# A nanobody at the strand and helix of SUMO

The site on this target, the small ubiquitin-related modifier (SUMO), posed a problem of mixed chemistry. A β-strand ran beside a helix, with hydrophobic side chains between them and charged ones all around. A binder covering such a surface has to displace water from the greasy part without stranding the polar groups next door.

Target sequence: MADEKPKEGVKTENNDHINLKVAGQDASVVQFKTKRHTPLRKLMRPYCERQGLSERQIRFRFDGQPINGTDTPAQLEMADDDTIDMFQQQAGAFSASGHVFKA

Starting nanobody: EVQLVESGGGLVQAGESLRLSCAASGSSSSFEEMGWYRQPPGKQREGVAAIFDSDIEVYAESVKGRFAISKANAKNTVYLQMNSLRPEDTAVYYCKVEDSDGSYWGQGTQVTVSS

Backbone model:
């Protein structure tokens, strides 16, 4: 009799990985597959290498919020095929008081 | 010096599969990046897929869902499983690996997909 079966399938699930997109302002899209616990900041180097960009010149946002260095897909509760937006950082020379990188 | 041995290319019909392999030798350190580029006839070389030491995988949009990259770190080998091949996948495929000292490229292997 198949009473209450143990949780057999938790080790075979495929949800450890997630497919993500990074969309540039030019409508370009780069596809990623990563673990749900991998910090999203680690996508920057692969993205920049593929696009020929400098990491210093770009920023990632998800749902309008900047992605910080500890954010993971799991922490942000991202769904498969969710999109991260890439923005080029404005050249703002300098600012004595605030962040010179204005929109 | 790092040496790359590519294999698995050839002629296949549309809808079939191929698996490319690239074994790297001559370095005792692990690679930060291993991947595949291709150059279609008359076109610029383009990135196909890469896998990083963080296990992040990167794919061109045109191969999403059809190609899968993997690696065997103990063998310093990267693989590209190419499924549902199309005539537009016809190209010379190049292996690339990167460590802290630089990037290294294979000699390329021809993949031809007939309709």
């Amino acid at each position: 009799m198949a009473d209450e079966k143990p949780k057999e399938g938790v080790k075979t699930e495929n949800n450890d990985h997630i497919n993500l997109k990074v969309a540039g302002q030019d409508a370009s899209v780069v596809q990623f597959k990563t673990k749900r616990h991998t910090p999203l900041r680690k996508l920057m180097r692969p993205y920049c290498e593929r696009q020929g960009l400098s990491e210093r010149q770009i920023r990632f946002r998800f749902d309008g919020q900047p992605i910080n260095g500890t954010d993971t897909p799991a922490q942000l509760e991202m769904a498969d095929d969710d999109t991260i937006d890439m923005f080029q950082q404005q050249a703002g020379a300098f600012s004595a008081s605030g962040h010179v990188f204005k929109a | 010096e790092v040496q790359l041995v590519e294999s698995g290319g050839g002629l296949v019909q549309a809808g079939e599969s191929l698996r490319l392999s690239c074994a790297a030798s001559g370095s005792s350190s692990s690679f930060e990046e291993m991947g595949w580029y291709r150059q279609p006839p008359g076109k610029q070389r383009e990135g196909v897929a890469a896998i990083f030491d963080s296990d992040i995988e990167v794919y061109a949009e045109s191969v999403k869902g059809r190609f899968a990259i993997s690696k065997a770190n103990a063998k310093n080998t990267v693989y590209l499983q190419m499924n549902s091949l199309r005539p537009e996948d016809t190209a010379v495929y190049y292996c690339k690996v990167e460590d802290s000292d630089g990037s290294y490229w294979g000699q390329g292997t021809q993949v031809t997909v007939s309709s």

Every structure and binding outcome described here was computed, and none was measured. Residues are numbered sequentially along each chain, not by an antibody scheme.

## CDR2 along the strand

The first round tried S54D in the binder's CDR2, where Ser54 only grazed the target's Thr38 and Lys42. With this edit, the binder was predicted to rank far below the starting design. No reliable pose emerged. An aspartate near a lysine looks attractive on paper, but the binder already had Asp53 and Asp55, and a third consecutive carboxylate may have strained the loop.

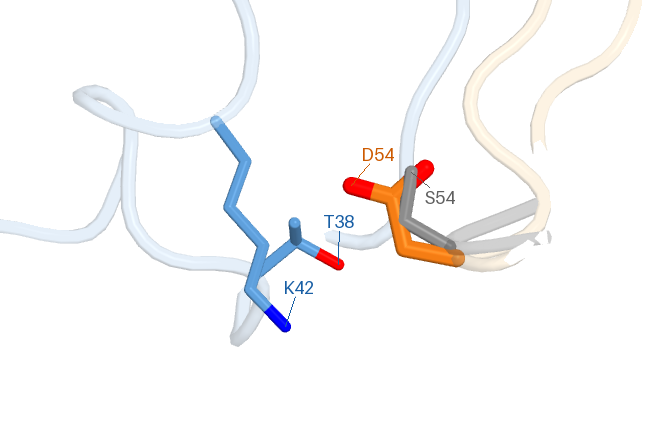
S54D laid onto the earlier design's pose near the target's Thr38 and Lys42, with the old side chain gray, the new one orange and target residues blue. Only one of the repeated predictions is pictured each time, with dashes for its possible hydrogen bonds; some don't hold up in repeat predictions, and the text doesn't count them.

Next came Y59M, at a CDR2 tyrosine whose backbone hydrogen-bonded to that of the target's Gln31. Predicted binding was on par with the best design so far, and the edit was not kept. Methionine preserved the backbone bond, and the binder's Lys64 gained a hydrogen bond to Gln31. The position seemed to contribute mainly through its main chain.

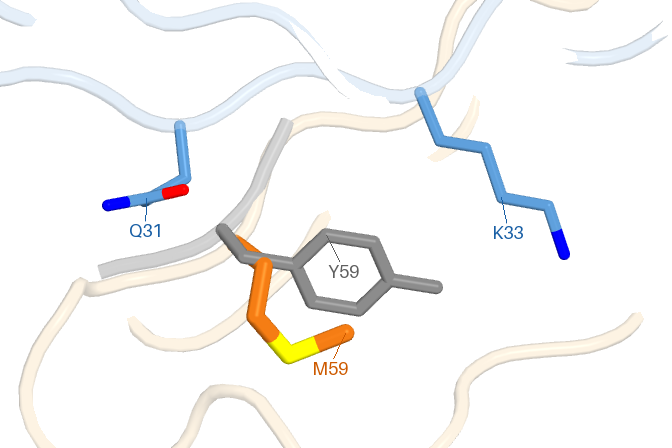
Y59M with the target's Gln31 and Lys33.

E57D shortened a CDR2 glutamate that paired backbone to backbone with the target's Lys33 and also packed against it. Once this edit was made, the binder was expected to grip far more loosely than the best design so far. It had no trustworthy pose. Since the charge was unchanged, the likely loss was reach, or glutamate's greater ease in a strand.

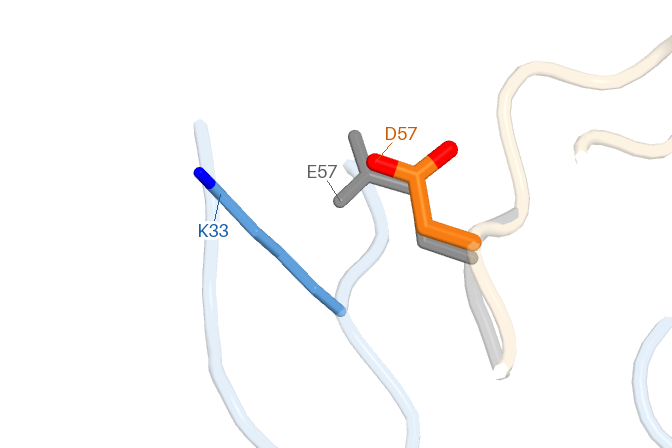
E57D with the target's Lys33.

## CDR1 and the helix

E32L replaced a CDR1 glutamate that formed a salt bridge with the target's Arg45. The edit pushed predicted binding sharply downward, and the complex could not be modelled with confidence. Leucine cannot pair with a guanidinium group, so the loss of that charge partner was a plausible cause.

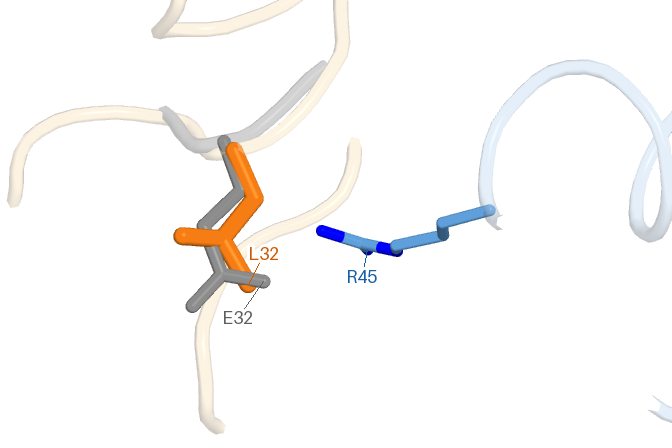
E32L laid onto the earlier design's pose, with the target's Arg45.

## The groove and the strand edge

Back in CDR2, V58Y enlarged a valine that rested on the target's Phe32. The variant was predicted to rank alongside the best design so far and was set aside. Tyrosine reached the target's Val30 and Arg50 as well as Phe32, while the binder's Ser54 settled against Lys42 and its Lys64 bonded to Gln31. However, the backbone hydrogen bonds from binder Gly47 to target Arg50 and from binder Tyr59 to target Gln31 disappeared. The gains and losses may simply have cancelled.

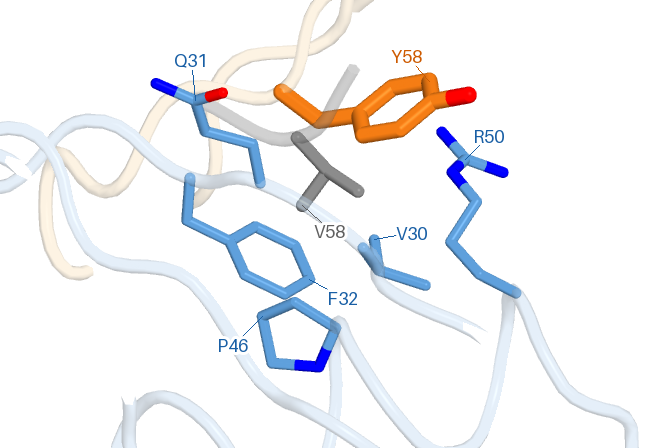
V58Y with the target's Val30, Gln31, Phe32, Pro46 and Arg50.

E57L returned to the glutamate lying against the target's Lys33. Computed binding was far looser than for the best design so far, with no dependable pose. Leucine might have suited the lysine's hydrocarbon stem, but it was branched and offered nothing to the charged tip.

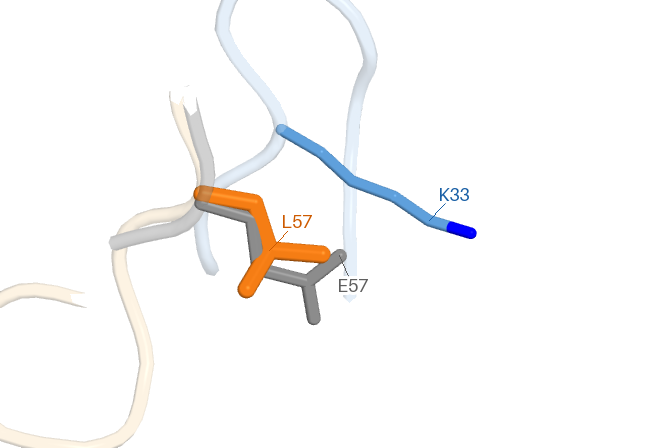
E57L with the target's Lys33.

E57Q kept the shape of that same Lys33 partner while removing its charge. With glutamine in place, the binder was expected to hold the target more loosely than the best design so far. The backbone pairing and packing survived, although binder Gly47 lost its bond to target Arg50. I inferred that the negative charge helped near the lysine, even though no direct salt bridge had been modelled.

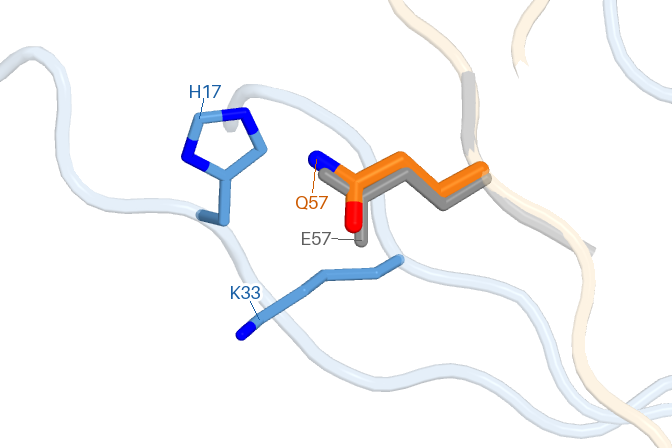
E57Q with the target's His17 and Lys33.

I56F altered the CDR2 isoleucine that sat in the groove among the target's Phe32, Thr38, Lys42 and Leu43. It drove predicted binding steeply down and left no credible pose. A rigid aromatic ring was probably the wrong shape for a pocket that suited a compact, branched side chain.

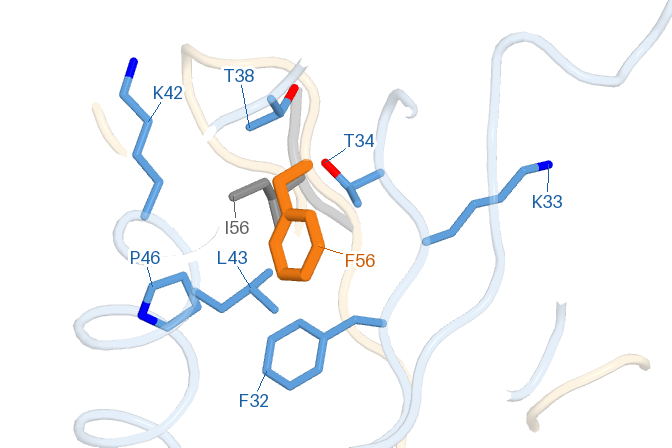
I56F laid onto the earlier design's pose, with target residues including Phe32, Thr38, Lys42 and Leu43.

V58I added a carbon to the binder's valine on target Phe32. The variant was predicted to rank below the best design so far. Isoleucine touched the target's Val30, Phe32, Pro46 and Arg50, but binder Gly47 lost its bond to Arg50 and binder Glu98 its salt bridge to Arg45. As with tyrosine, extra packing seemed to come at the expense of polar contacts elsewhere, here on poorer terms.

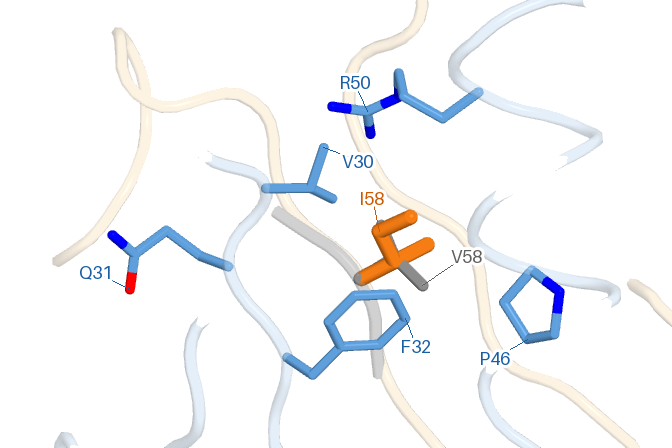
V58I with the target's Val30, Gln31, Phe32, Pro46 and Arg50.

## The helix face

F52Y put a hydroxyl on the CDR2 phenylalanine that lay against the target's Pro46. Predicted binding was tighter than for the best design so far, and this variant became the base for the following rounds. The ring stayed on Pro46 and gained a hydrogen bond to the target's Glu49, which probably explained the improvement: a donor had been added beside a carboxylate without giving up the packing. The bond from binder Gly47 to target Arg50 vanished here too, so it was apparently dispensable.

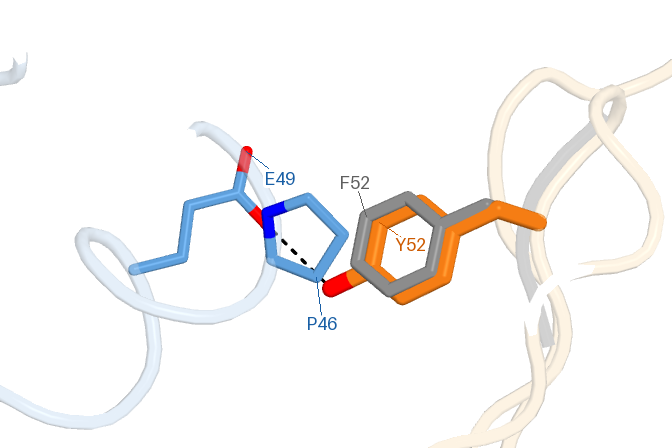
F52Y with the target's Pro46 and Glu49.

## The CDR2 turn and its neighbours

S54D was tried again, now with Tyr52 present and the serine still just brushing the target's Thr38 and Lys42. The binder was expected to grip far more weakly than the best design so far, and again no convincing pose appeared. Whatever aspartate disturbed in this acidic turn, the tyrosine did not make up for it.

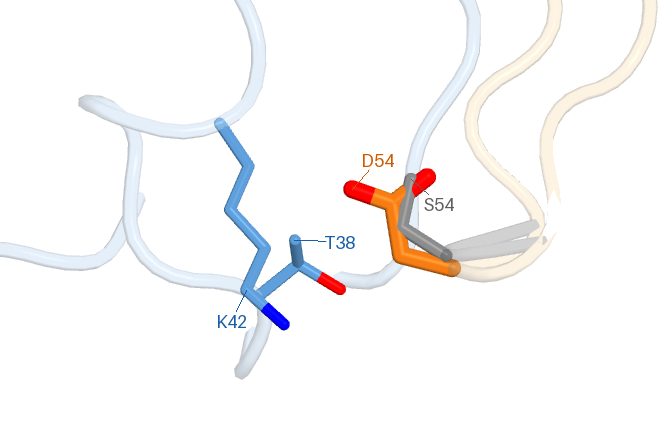
S54D laid onto the earlier design's pose, with the target's Thr38 and Lys42.

I56M put a flexible chain in place of the isoleucine nested among the target's Phe32, Thr38, Lys42 and Leu43. This moved predicted binding downward. Methionine kept Phe32, Lys42 and Leu43 but exchanged Thr38 for Thr34, and the binder's Glu61 came to rest on target Val29. Together with the phenylalanine result, this suggested that the groove selected for shape as well as hydrophobicity.

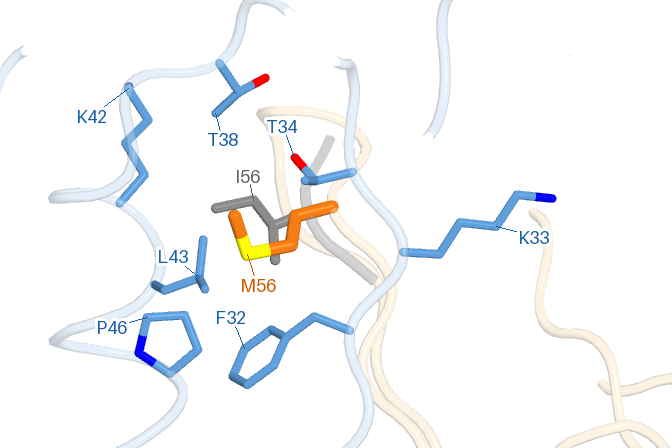
I56M with target residues including Phe32, Thr34, Thr38, Lys42 and Leu43.

E57Q was also repeated with Tyr52 present, at the glutamate paired with the target's Lys33. The variant was predicted to rank below the best design so far. Its backbone bond and packing were intact, and this time nothing was lost elsewhere, which strengthened the case for charge.

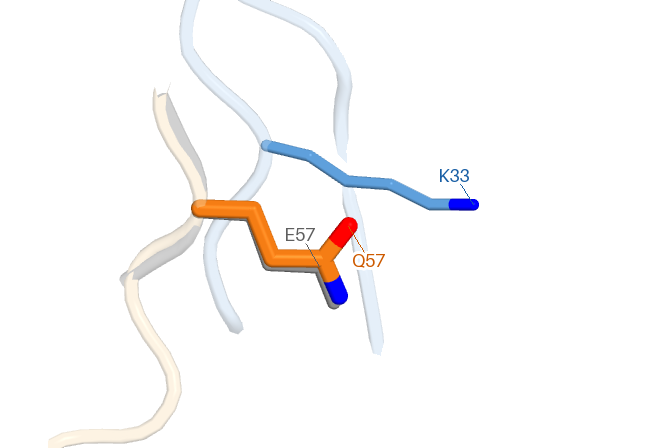
E57Q with the target's Lys33.

E57M offered Lys33 of the target a long, unbranched, nonpolar neighbour in place of glutamate. Modelled binding was much looser than for the best design so far. Backbone pairing and packing both persisted, so the contacts alone did not explain the drop. Across all the substitutions here, the position seemed to need both glutamate's length and its charge, with polar glutamine the least damaging stand-in.

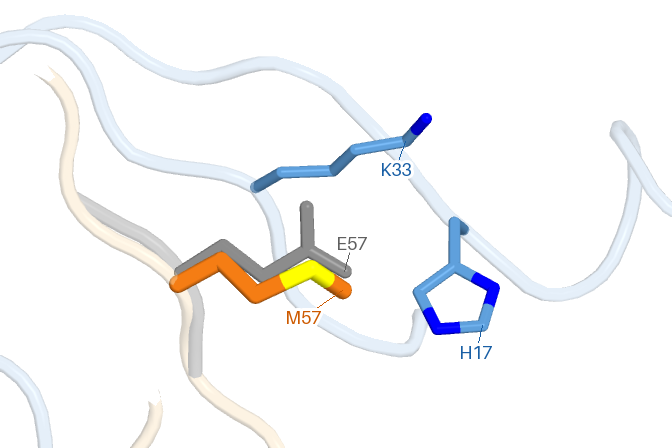
E57M with the target's His17 and Lys33.

D55N neutralized a CDR2 aspartate that, in the best design so far, formed a salt bridge with the target's Lys35. Once it was made, the binder was expected to hold on far more loosely. Asparagine only skimmed the target's Lys33 and Lys35. Because the two side chains are so similar in size, the carboxylate was probably what mattered.

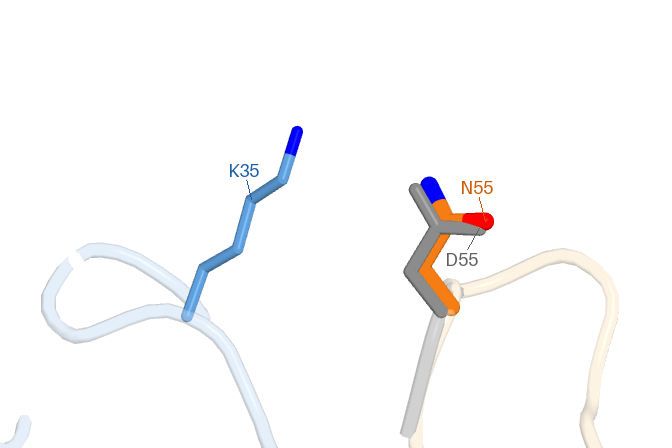
D55N with the target's Lys35.

D53G removed a CDR2 side chain that had no consistent contact with the target. It pushed predicted binding upward relative to the best design so far and was kept. Glycine made no steady contact either, but the binder's Asp55 gained a backbone hydrogen bond to target Thr34 and packed against Lys35, giving up its salt bridge. Binder Gly47 also regained its bond to target Arg50. Glycine may have let the turn relax or eased the crowding of negative charge. Evidently Asp55 could be useful without that particular salt bridge.

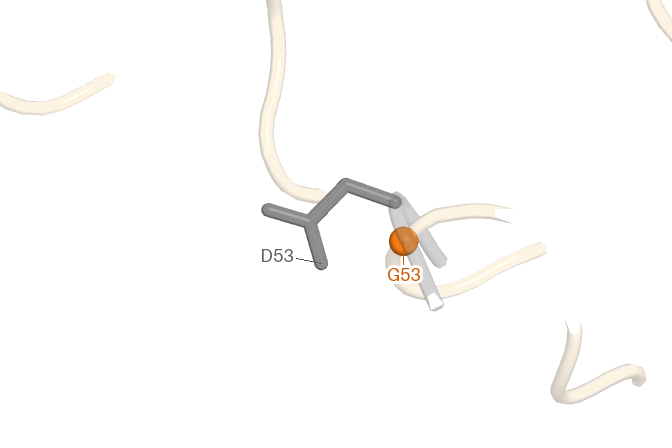
D53G with the old binder laid onto the new pose and no target residue close enough to draw.

## What the target asks of a binder

The best design overall carried F52Y and D53G. It was predicted to bind better than the start, with an interface modelled at moderate confidence.

Final nanobody: EVQLVESGGGLVQAGESLRLSCAASGSSSSFEEMGWYRQPPGKQREGVAAIYGSDIEVYAESVKGRFAISKANAKNTVYLQMNSLRPEDTAVYYCKVEDSDGSYWGQGTQVTVSS

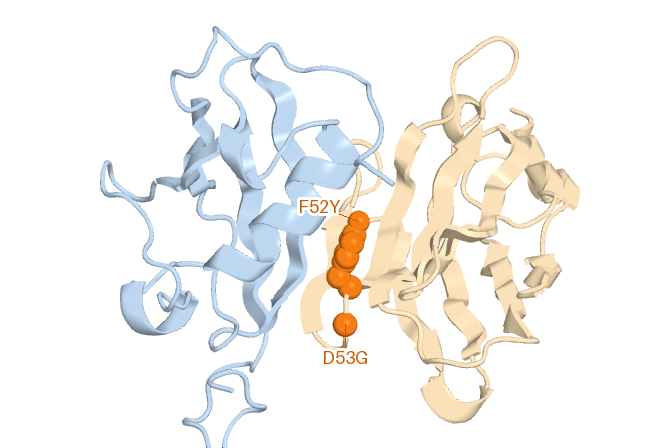
The whole final complex, with the target pale blue, the binder pale orange and the side chains changed by F52Y and D53G as orange spheres.

The predictions favored a binder whose CDR2 paired with the target's strand, through the backbones of Glu57 and Tyr59, and placed Ile56 in the groove by target Phe32 and Leu43. Binder position 56 did best with a compact, branched hydrophobe, and position 57 with a full-length glutamate beside target Lys33. Position 55 preferred aspartate near target Lys35, and position 52 an aromatic ring on target Pro46 with a hydroxyl for Glu49. Glycine suited position 53, position 59 tolerated methionine, and extra bulk at 58 brought no net gain.

Outside CDR2, the final model had salt bridges from binder Lys64 to target Asp81 and from binder Lys96 to target Glu49, though neither lysine was varied. Binder Glu32 looked worth keeping, although its bridge to target Arg45 was not among the final contacts.

The predictions argued against aspartate at binder position 54, phenylalanine or methionine at 56, shortening Glu57, neutralizing Asp55 or Glu57, and replacing Glu32 with leucine.